Biochemist: The target is a bacterial methylmalonyl-CoA epimerase: MIKIEHIGIAVKNLENSNQLFAKLFNQSPYKLEMVASEGVSTSFFQIGDNKIELLEATNEESPIYKFIEKKGEGIHHIAFDVKDIQQEMERLKNEGFILLNEIPKKGADNKLVCFLHPKTTNGVLIELCQEILEA

The starting antibody Fv, numbered sequentially along each chain, is: VH: EVQLVQSGAEVKKPGSSVKVSCKASGGKFSDYAISWVRQAPGQGLEWMGVIIPRDGTTNYAQKFQGRVTITADESTSTAYMELSSLRSEDTAVYYCARSSMILVYLDSWGQGTLVTVSS VL: NFMLTQPHSVSESPGKTVTISCTRSSGLILSMPIQWYQQRPGSAPTTVIYENSKRPSGVPDRFSGSIDSSSNSASLTISGLKTEDEADYYCQSVDFSTQSIVFGGGTKLTVL

Structure prediction before any mutation:
Amino acid sequence: MIKIEHIGIAVKNLENSNQLFAKLFNQSPYKLEMVASEGVSTSFFQIGDNKIELLEATNEESPIYKFIEKKGEGIHHIAFDVKDIQQEMERLKNEGFILLNEIPKKGADNKLVCFLHPKTTNGVLIELCQEILEA
Amino acid sequence: EVQLVQSGAEVKKPGSSVKVSCKASGGKFSDYAISWVRQAPGQGLEWMGVIIPRDGTTNYAQKFQGRVTITADESTSTAYMELSSLRSEDTAVYYCARSSMILVYLDSWGQGTLVTVSS
Amino acid sequence: NFMLTQPHSVSESPGKTVTISCTRSSGLILSMPIQWYQQRPGSAPTTVIYENSKRPSGVPDRFSGSIDSSSNSASLTISGLKTEDEADYYCQSVDFSTQSIVFGGGTKLTVL
Repeated sequence: MIKIEHIGIAVKNLENSNQLFAKLFNQSPYKLEMVASEGVSTSFFQIGDNKIELLEATNEESPIYKFIEKKGEGIHHIAFDVKDIQQEMERLKNEGFILLNEIPKKGADNKLVCFLHPKTTNGVLIELCQEILEA
Repeated sequence: EVQLVQSGAEVKKPGSSVKVSCKASGGKFSDYAISWVRQAPGQGLEWMGVIIPRDGTTNYAQKFQGRVTITADESTSTAYMELSSLRSEDTAVYYCARSSMILVYLDSWGQGTLVTVSS
Repeated sequence: NFMLTQPHSVSESPGKTVTISCTRSSGLILSMPIQWYQQRPGSAPTTVIYENSKRPSGVPDRFSGSIDSSSNSASLTISGLKTEDEADYYCQSVDFSTQSIVFGGGTKLTVL
């Protein structure tokens, strides 16, 4: 793992939370992204070399909706940048971590992503992410 | 170096439809969004809607809901905007523009397509 | 739902500095990034400022963008004004609730 890439925060209302966090950081978000396949709208803040993602559910099938329903608003996941996501997935699987997806999938922010089940990580949802590089 | 090249000028009668094309070159077509913006003579810029070619997701400005259809063809890297039930006030230059990472800013613009609606 | 309000026109002499304002009617100006576009007659718009204050490659540093949270406004400032800066200027933001792009009404800059 190279670095913490971002922290994802589940929020009920992204417009209100954008205003709150923009005030907190004295910065605007630099990007919005709707991830229809995940049922979320995402707002991104660049904080030094790391990012803060605010996530709002767009429907009741969203993992963010279910998270908020059970736990309220708060930190949803921590993502780590990796050099080779396939290699890292295999290493972690061999170390006894549970992968939530067996094949990297395309996530937000032009990344390949894989999630680890929080049962093997002290209740913290961990994301591995690798930037998709283009020539 | 994304380039957006639009179809040529059109003259249309009231009640008809127009379909403007926008061919993108450079970059990966599925990795950005395409917005359509129009400008009536002597007027400001007016956003019409957006498509995300990766999954076909669209969002239209309320003013155009029901009259505008935005589509994309990944195989040809071309987006289309169709406006139906044309009126004289639809006379405008129609631009396509690329959004770098959905809806924040329009970083590349097509040359514009003049659509004239007259009897 | 909000509007971005710009002055209809501004004018200034070559070599001077002009500032074009963009005021958000409701919600915080800082909650979404502000872009500025320049449009010369007969041409497509081009970006001169993005993400409040950043310049694309090729845009001279005499163009600058700023945010004033107290007046809930953004500003485009052009120093060392040149005759080629005569154009229409538009600010742009995003209405998050409708996932839509909002343009200001535009400002005609005249260089006397």

Structural biologist: The structures and binding changes we discuss are all computed predictions, with no measurement behind them.

Biochemist: The first round is heavy-chain M101S/I102Y, in CDR-H3. M101 rests against target K31, while I102 only grazes target L32 and M34. Would the pair help or hurt the interaction?

Structural biologist: Help, by prediction, so this becomes the current lead. S101 still meets K31, and Y102 now packs against L32 and M34. The larger ring plausibly covers that hydrophobic patch better, though the two mutations aren't tested separately. Heavy-chain V104 also gains contact with target L32.

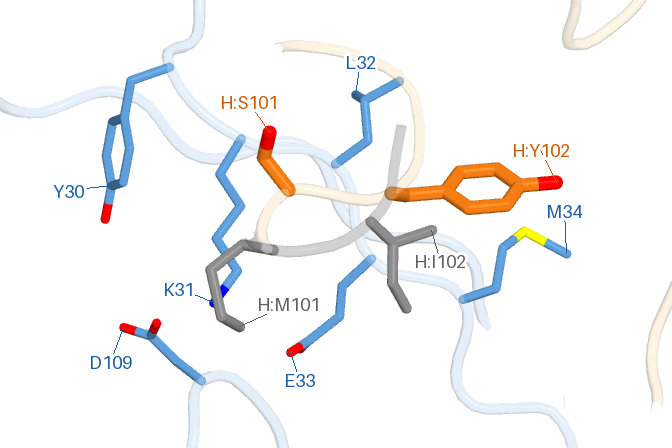
Heavy-chain M101S/I102Y, with old side chains in gray, new ones in orange, and target Y30, K31, L32, E33, M34 and D109 in blue. Each close-up shows one of several predicted models, with close polar atoms joined by dashes; the discussion ignores those that don't recur across predictions.

Biochemist: Light-chain L30, in CDR-L1, lies against target A22, N26 and Q27, with a backbone hydrogen bond to S28. Light-chain E51, in CDR-L2, contacts target Y30. Weaker or stronger with L30T/E51Y?

Structural biologist: Far weaker, the prediction says, and the lead stays. No reliable bound arrangement emerges, so there are no new contacts to read. Threonine may lack leucine's nonpolar reach, or tyrosine may crowd its site.

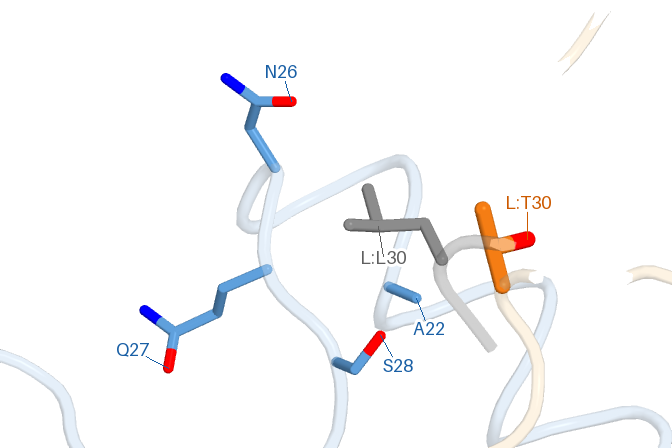
Light-chain L30T beside target A22, N26, Q27 and S28.

Biochemist: Heavy-chain S100 brushes target K31, and light-chain N52 hydrogen-bonds to target S28. What does S100K/N52P do to the strength of the complex?

Structural biologist: It is predicted to weaken it, so we keep the lead. Neither new residue holds a steady contact. Despite gains nearby, heavy-chain Y102 loses target L32 and light-chain P33 loses target S28. Proline cannot replace asparagine's hydrogen bond, which may matter, but the lysine could share the blame.

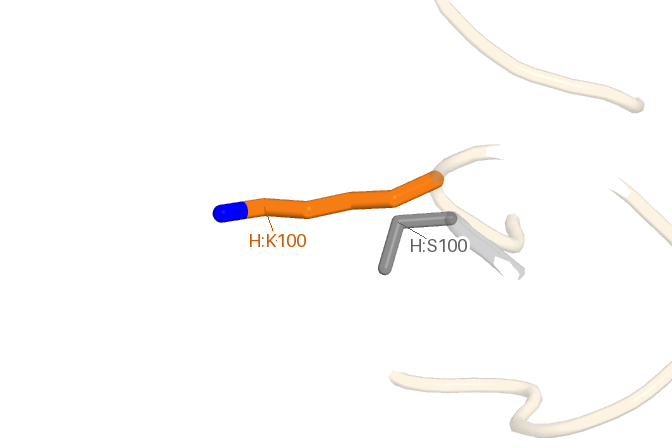
Heavy-chain S100K, with no target residue near enough to draw.

Biochemist: Heavy-chain V104 sits against target Y30, K31 and L32, and light-chain L30 against target A22, N26 and Q27. Say what V104L/L30G does to the interaction.

Structural biologist: It loosens the modelled interaction and isn't kept. L104 touches the same residues as valine, whereas G30 retains only the backbone bond to target S28. Losing the light-chain leucine's packing seems the likelier cause.

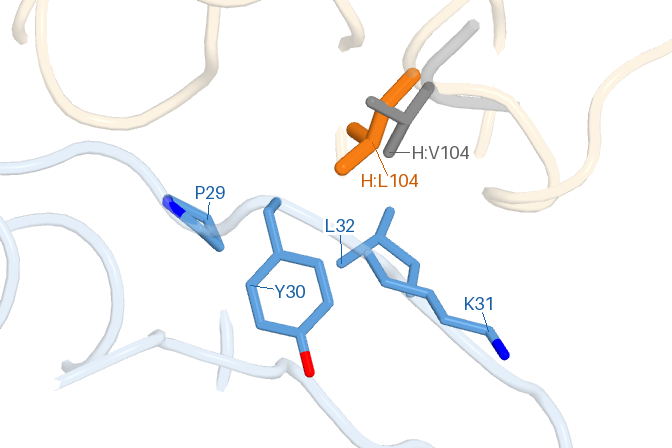
Heavy-chain V104L with target P29, Y30, K31 and L32.

Biochemist: In CDR-L1, light-chain G27 skims target Q19, and light-chain P33 nestles against target S28 and P29. Would G27S/P33Q make the binder better?

Structural biologist: Probably not; it looks far worse, and the lead stands. The variant can't be placed on the target with confidence, so contacts offer no explanation. Glycine permits unusual backbone angles and proline restricts them, so replacing both may reshape the loop.

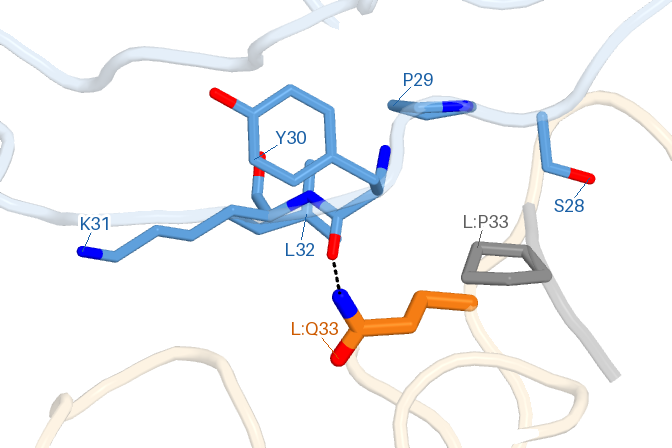
Light-chain P33Q near target S28, P29, Y30, K31 and L32.

Biochemist: Light-chain M32 fits among target N18, P29 and L32. What happens to binding with M32F alone?

Structural biologist: Predicted binding deteriorates, so methionine stays. The phenylalanine makes only glancing contact with target S28, P29 and L32, and heavy-chain Y102 and V104 both lose their packing on L32. A flexible side chain apparently fits where a rigid ring disturbs its neighbours.

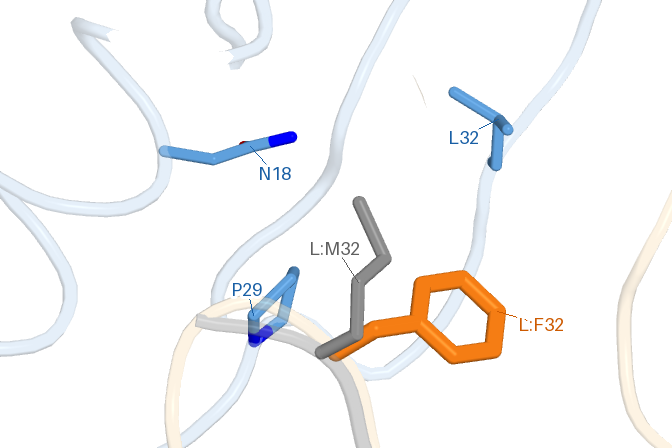
Light-chain M32F among target N18, P29 and L32.

Biochemist: Heavy-chain K28, in CDR-H1, sits near another positive charge, target K106. Would K28T help or hurt?

Structural biologist: Neither, really, in the prediction, and the lead is unchanged. Threonine removes that charge pairing and just reaches target E134. Any repulsion was presumably mild.

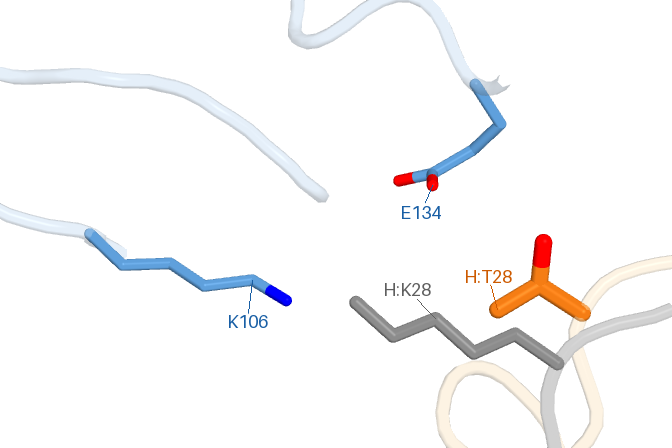
Heavy-chain K28T with target K106 and E134.

Biochemist: Heavy-chain S101 contacts target K31, and light-chain E51 leans on target Y30. Is the binder weaker or stronger with S101F/E51L?

Structural biologist: Neither, as computed, so the pair isn't carried forward. Each new residue keeps the same partner, while heavy-chain V104 loses target K31 and light-chain P33 loses target P29. Methionine, serine and phenylalanine at heavy-chain 101 all reach K31, suggesting a tolerant position, although opposing effects could cancel here.

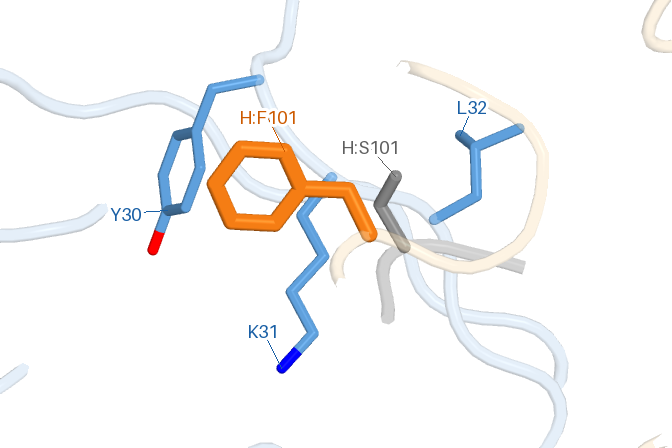
Heavy-chain S101F beside target Y30, K31 and L32.

Biochemist: In CDR-L3, light-chain F96 covers target L14, E15 and L32, while light-chain Q99 hardly reaches target M34 and S41. What does F96G/Q99K do to the strength of the complex?

Structural biologist: Strengthens it, according to the prediction, making this the current lead. G96 forms a backbone hydrogen bond to target E15, and K99 a salt bridge with target E56. Light-chain R24 also pairs with E15, and light-chain S31 gains target N18. Polar partners may suit these acidic residues better than a bulky ring does, but neither mutation can be credited alone.

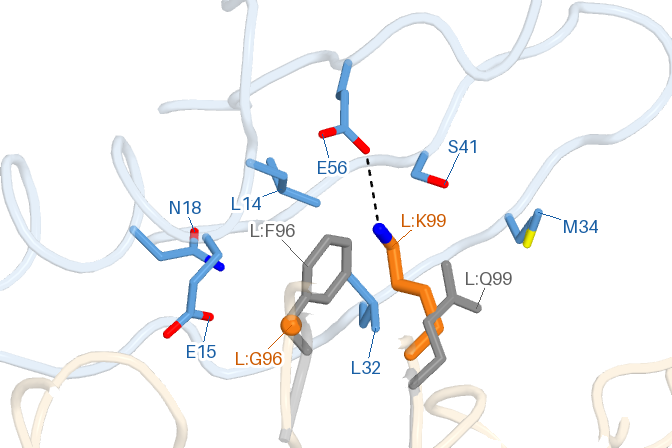
Light-chain F96G/Q99K with target L14, E15, N18, L32, M34, S41 and E56.

Biochemist: Heavy-chain D55, in CDR-H2, grazes target A36. Light-chain L30 now lies on target N26 and Q27, still bonded to S28. Say what D55T/L30G does to the interaction.

Structural biologist: It is expected to loosen it greatly, so the lead holds. There is no dependable bound structure to inspect. The missing leucine is again a suspect, but the drop is larger than with V104L/L30G, so D55T or the changed lead may contribute.

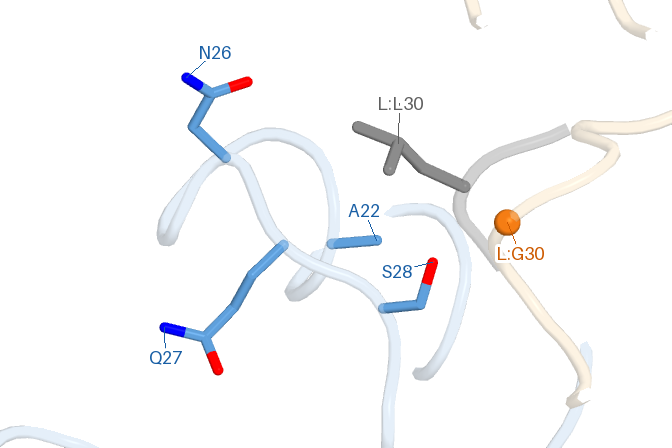
Light-chain L30G beside target A22, N26, Q27 and S28.

Biochemist: Next to that same leucine, light-chain S31 touches target N18 and Q19. Would light-chain L30G/S31R make the binder better?

Structural biologist: Probably not; it looks much worse and is set aside. Again the prediction finds no convincing placement. Beyond the loss of leucine, arginine may be too long for serine's place against the target helix.

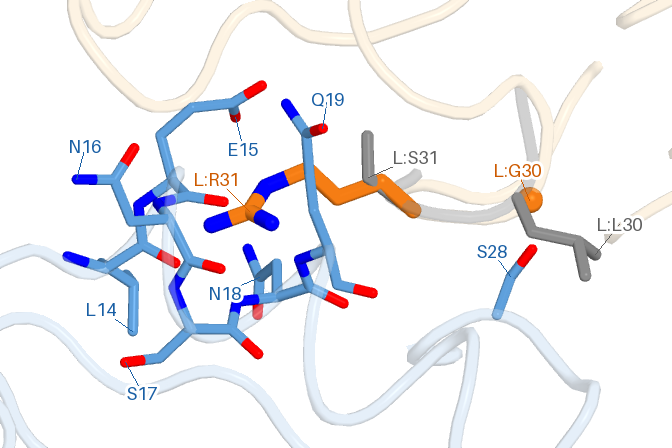
Light-chain L30G/S31R, laid onto the earlier design's pose, with target L14, E15, N16, S17, N18, Q19 and S28.

Biochemist: Light-chain G27 still skims target Q19, and light-chain P33 still meets target S28 and P29. What happens to binding with G27Q/P33H?

Structural biologist: Computed binding deteriorates, and we keep the lead. Q27 of the light chain packs against target E15 and Q19, while H33 meets target S28 and Y30 and hydrogen-bonds to the P29 backbone. CDR-H2 gains contacts too. However, heavy-chain Y102 loses target L32 and M34, and light-chain L30 loses target N26. Those losses may outweigh the additions.

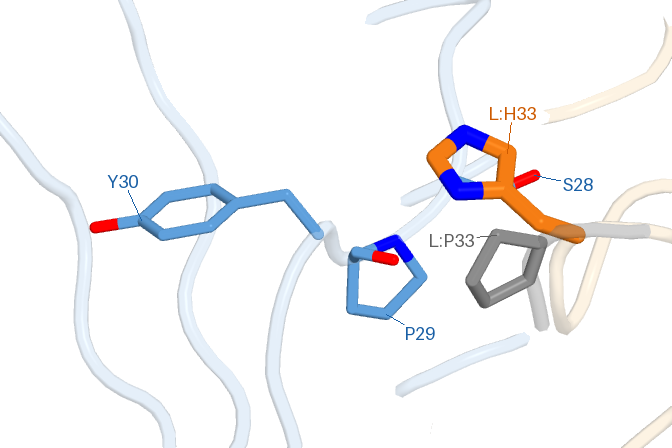
Light-chain P33H with target S28, P29 and Y30.

Biochemist: In the current lead, heavy-chain K28 packs against target E134 and forms a salt bridge with it, while heavy-chain R54 has no consistent partner. Would K28T/R54K help or hurt?

Structural biologist: Neither, really; predicted binding is level and the lead stays. T28 loses E134, and K54 sits near the like charge of target K106. Possibly in compensation, heavy-chain D31 forms a salt bridge with K106 and heavy-chain I52 meets target M34.

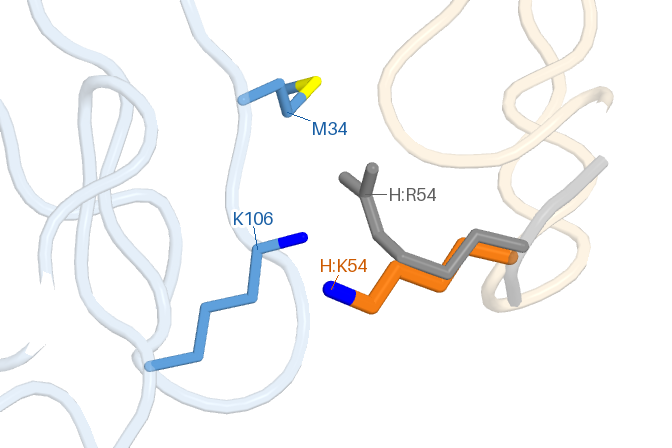
Heavy-chain R54K near target M34 and K106.

Biochemist: Light-chain G96 hydrogen-bonds through its backbone to target E15. Weaker or stronger with G96A?

Structural biologist: Stronger, by prediction, and it becomes the current lead. Alanine keeps the bond and adds packing against E15, while heavy-chain I52 gains target M34. This mutation stands alone, so it earns the credit. Its methyl group probably fills a small space and may steady the loop.

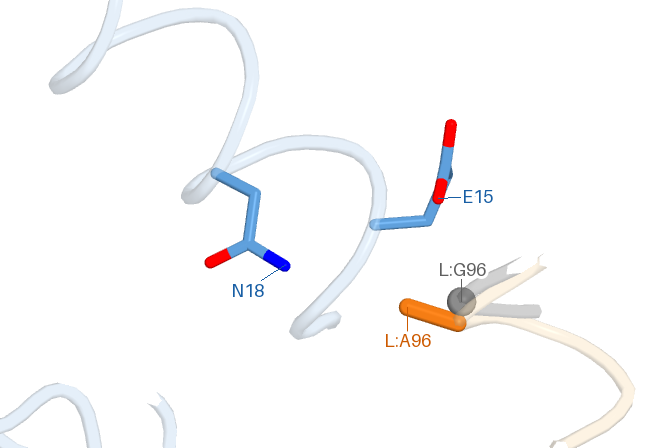
Light-chain G96A beside target E15 and N18.

Biochemist: Which design ranks best overall?

Structural biologist: The one carrying heavy-chain M101S/I102Y and light-chain F96A/Q99K, predicted to bind far better than the start: VH: EVQLVQSGAEVKKPGSSVKVSCKASGGKFSDYAISWVRQAPGQGLEWMGVIIPRDGTTNYAQKFQGRVTITADESTSTAYMELSSLRSEDTAVYYCARSSSYLVYLDSWGQGTLVTVSS VL: NFMLTQPHSVSESPGKTVTISCTRSSGLILSMPIQWYQQRPGSAPTTVIYENSKRPSGVPDRFSGSIDSSSNSASLTISGLKTEDEADYYCQSVDASTKSIVFGGGTKLTVL

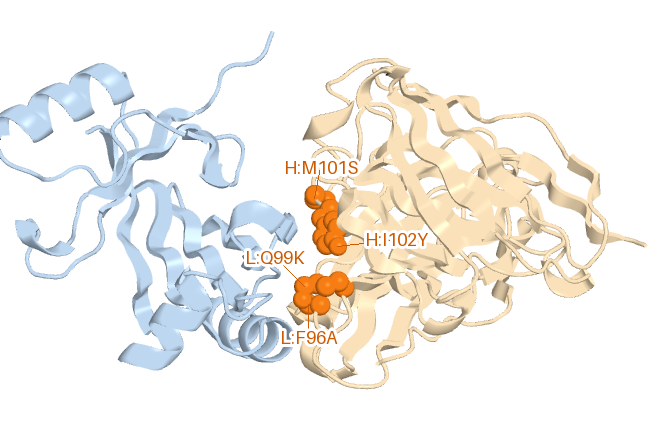
The whole final complex, with the target pale blue, the binder pale orange, and side chains that differ from the start as orange spheres.

Biochemist: So what does this target want from a binder?

Structural biologist: The predictions favor CDR-H3 covering target K31, L32 and M34, with tyrosine at heavy-chain 102 and an aliphatic residue such as valine at 104; position 101 seems permissive. In CDR-L3 they favor a small alanine at light-chain 96 against target E15 and a positive lysine at light-chain 99 facing target E56, with light-chain R24 also pairing with E15.

Along target N18 to P29, they favor keeping the light-chain leucines at 28 and 30, a small serine at 31, flexible methionine at 32, proline at 33 and hydrogen-bonding asparagine at 52. They argue against phenylalanine at light-chain 32. Every variant that shortens light-chain L30 or replaces light-chain P33 or N52 also fares worse, though always alongside another mutation, which for P33 is the loss of light-chain G27. Heavy-chain 28 and 54 seem to matter little among the residues tried, and extra contacts look like a poor trade when they cost heavy-chain Y102 its packing.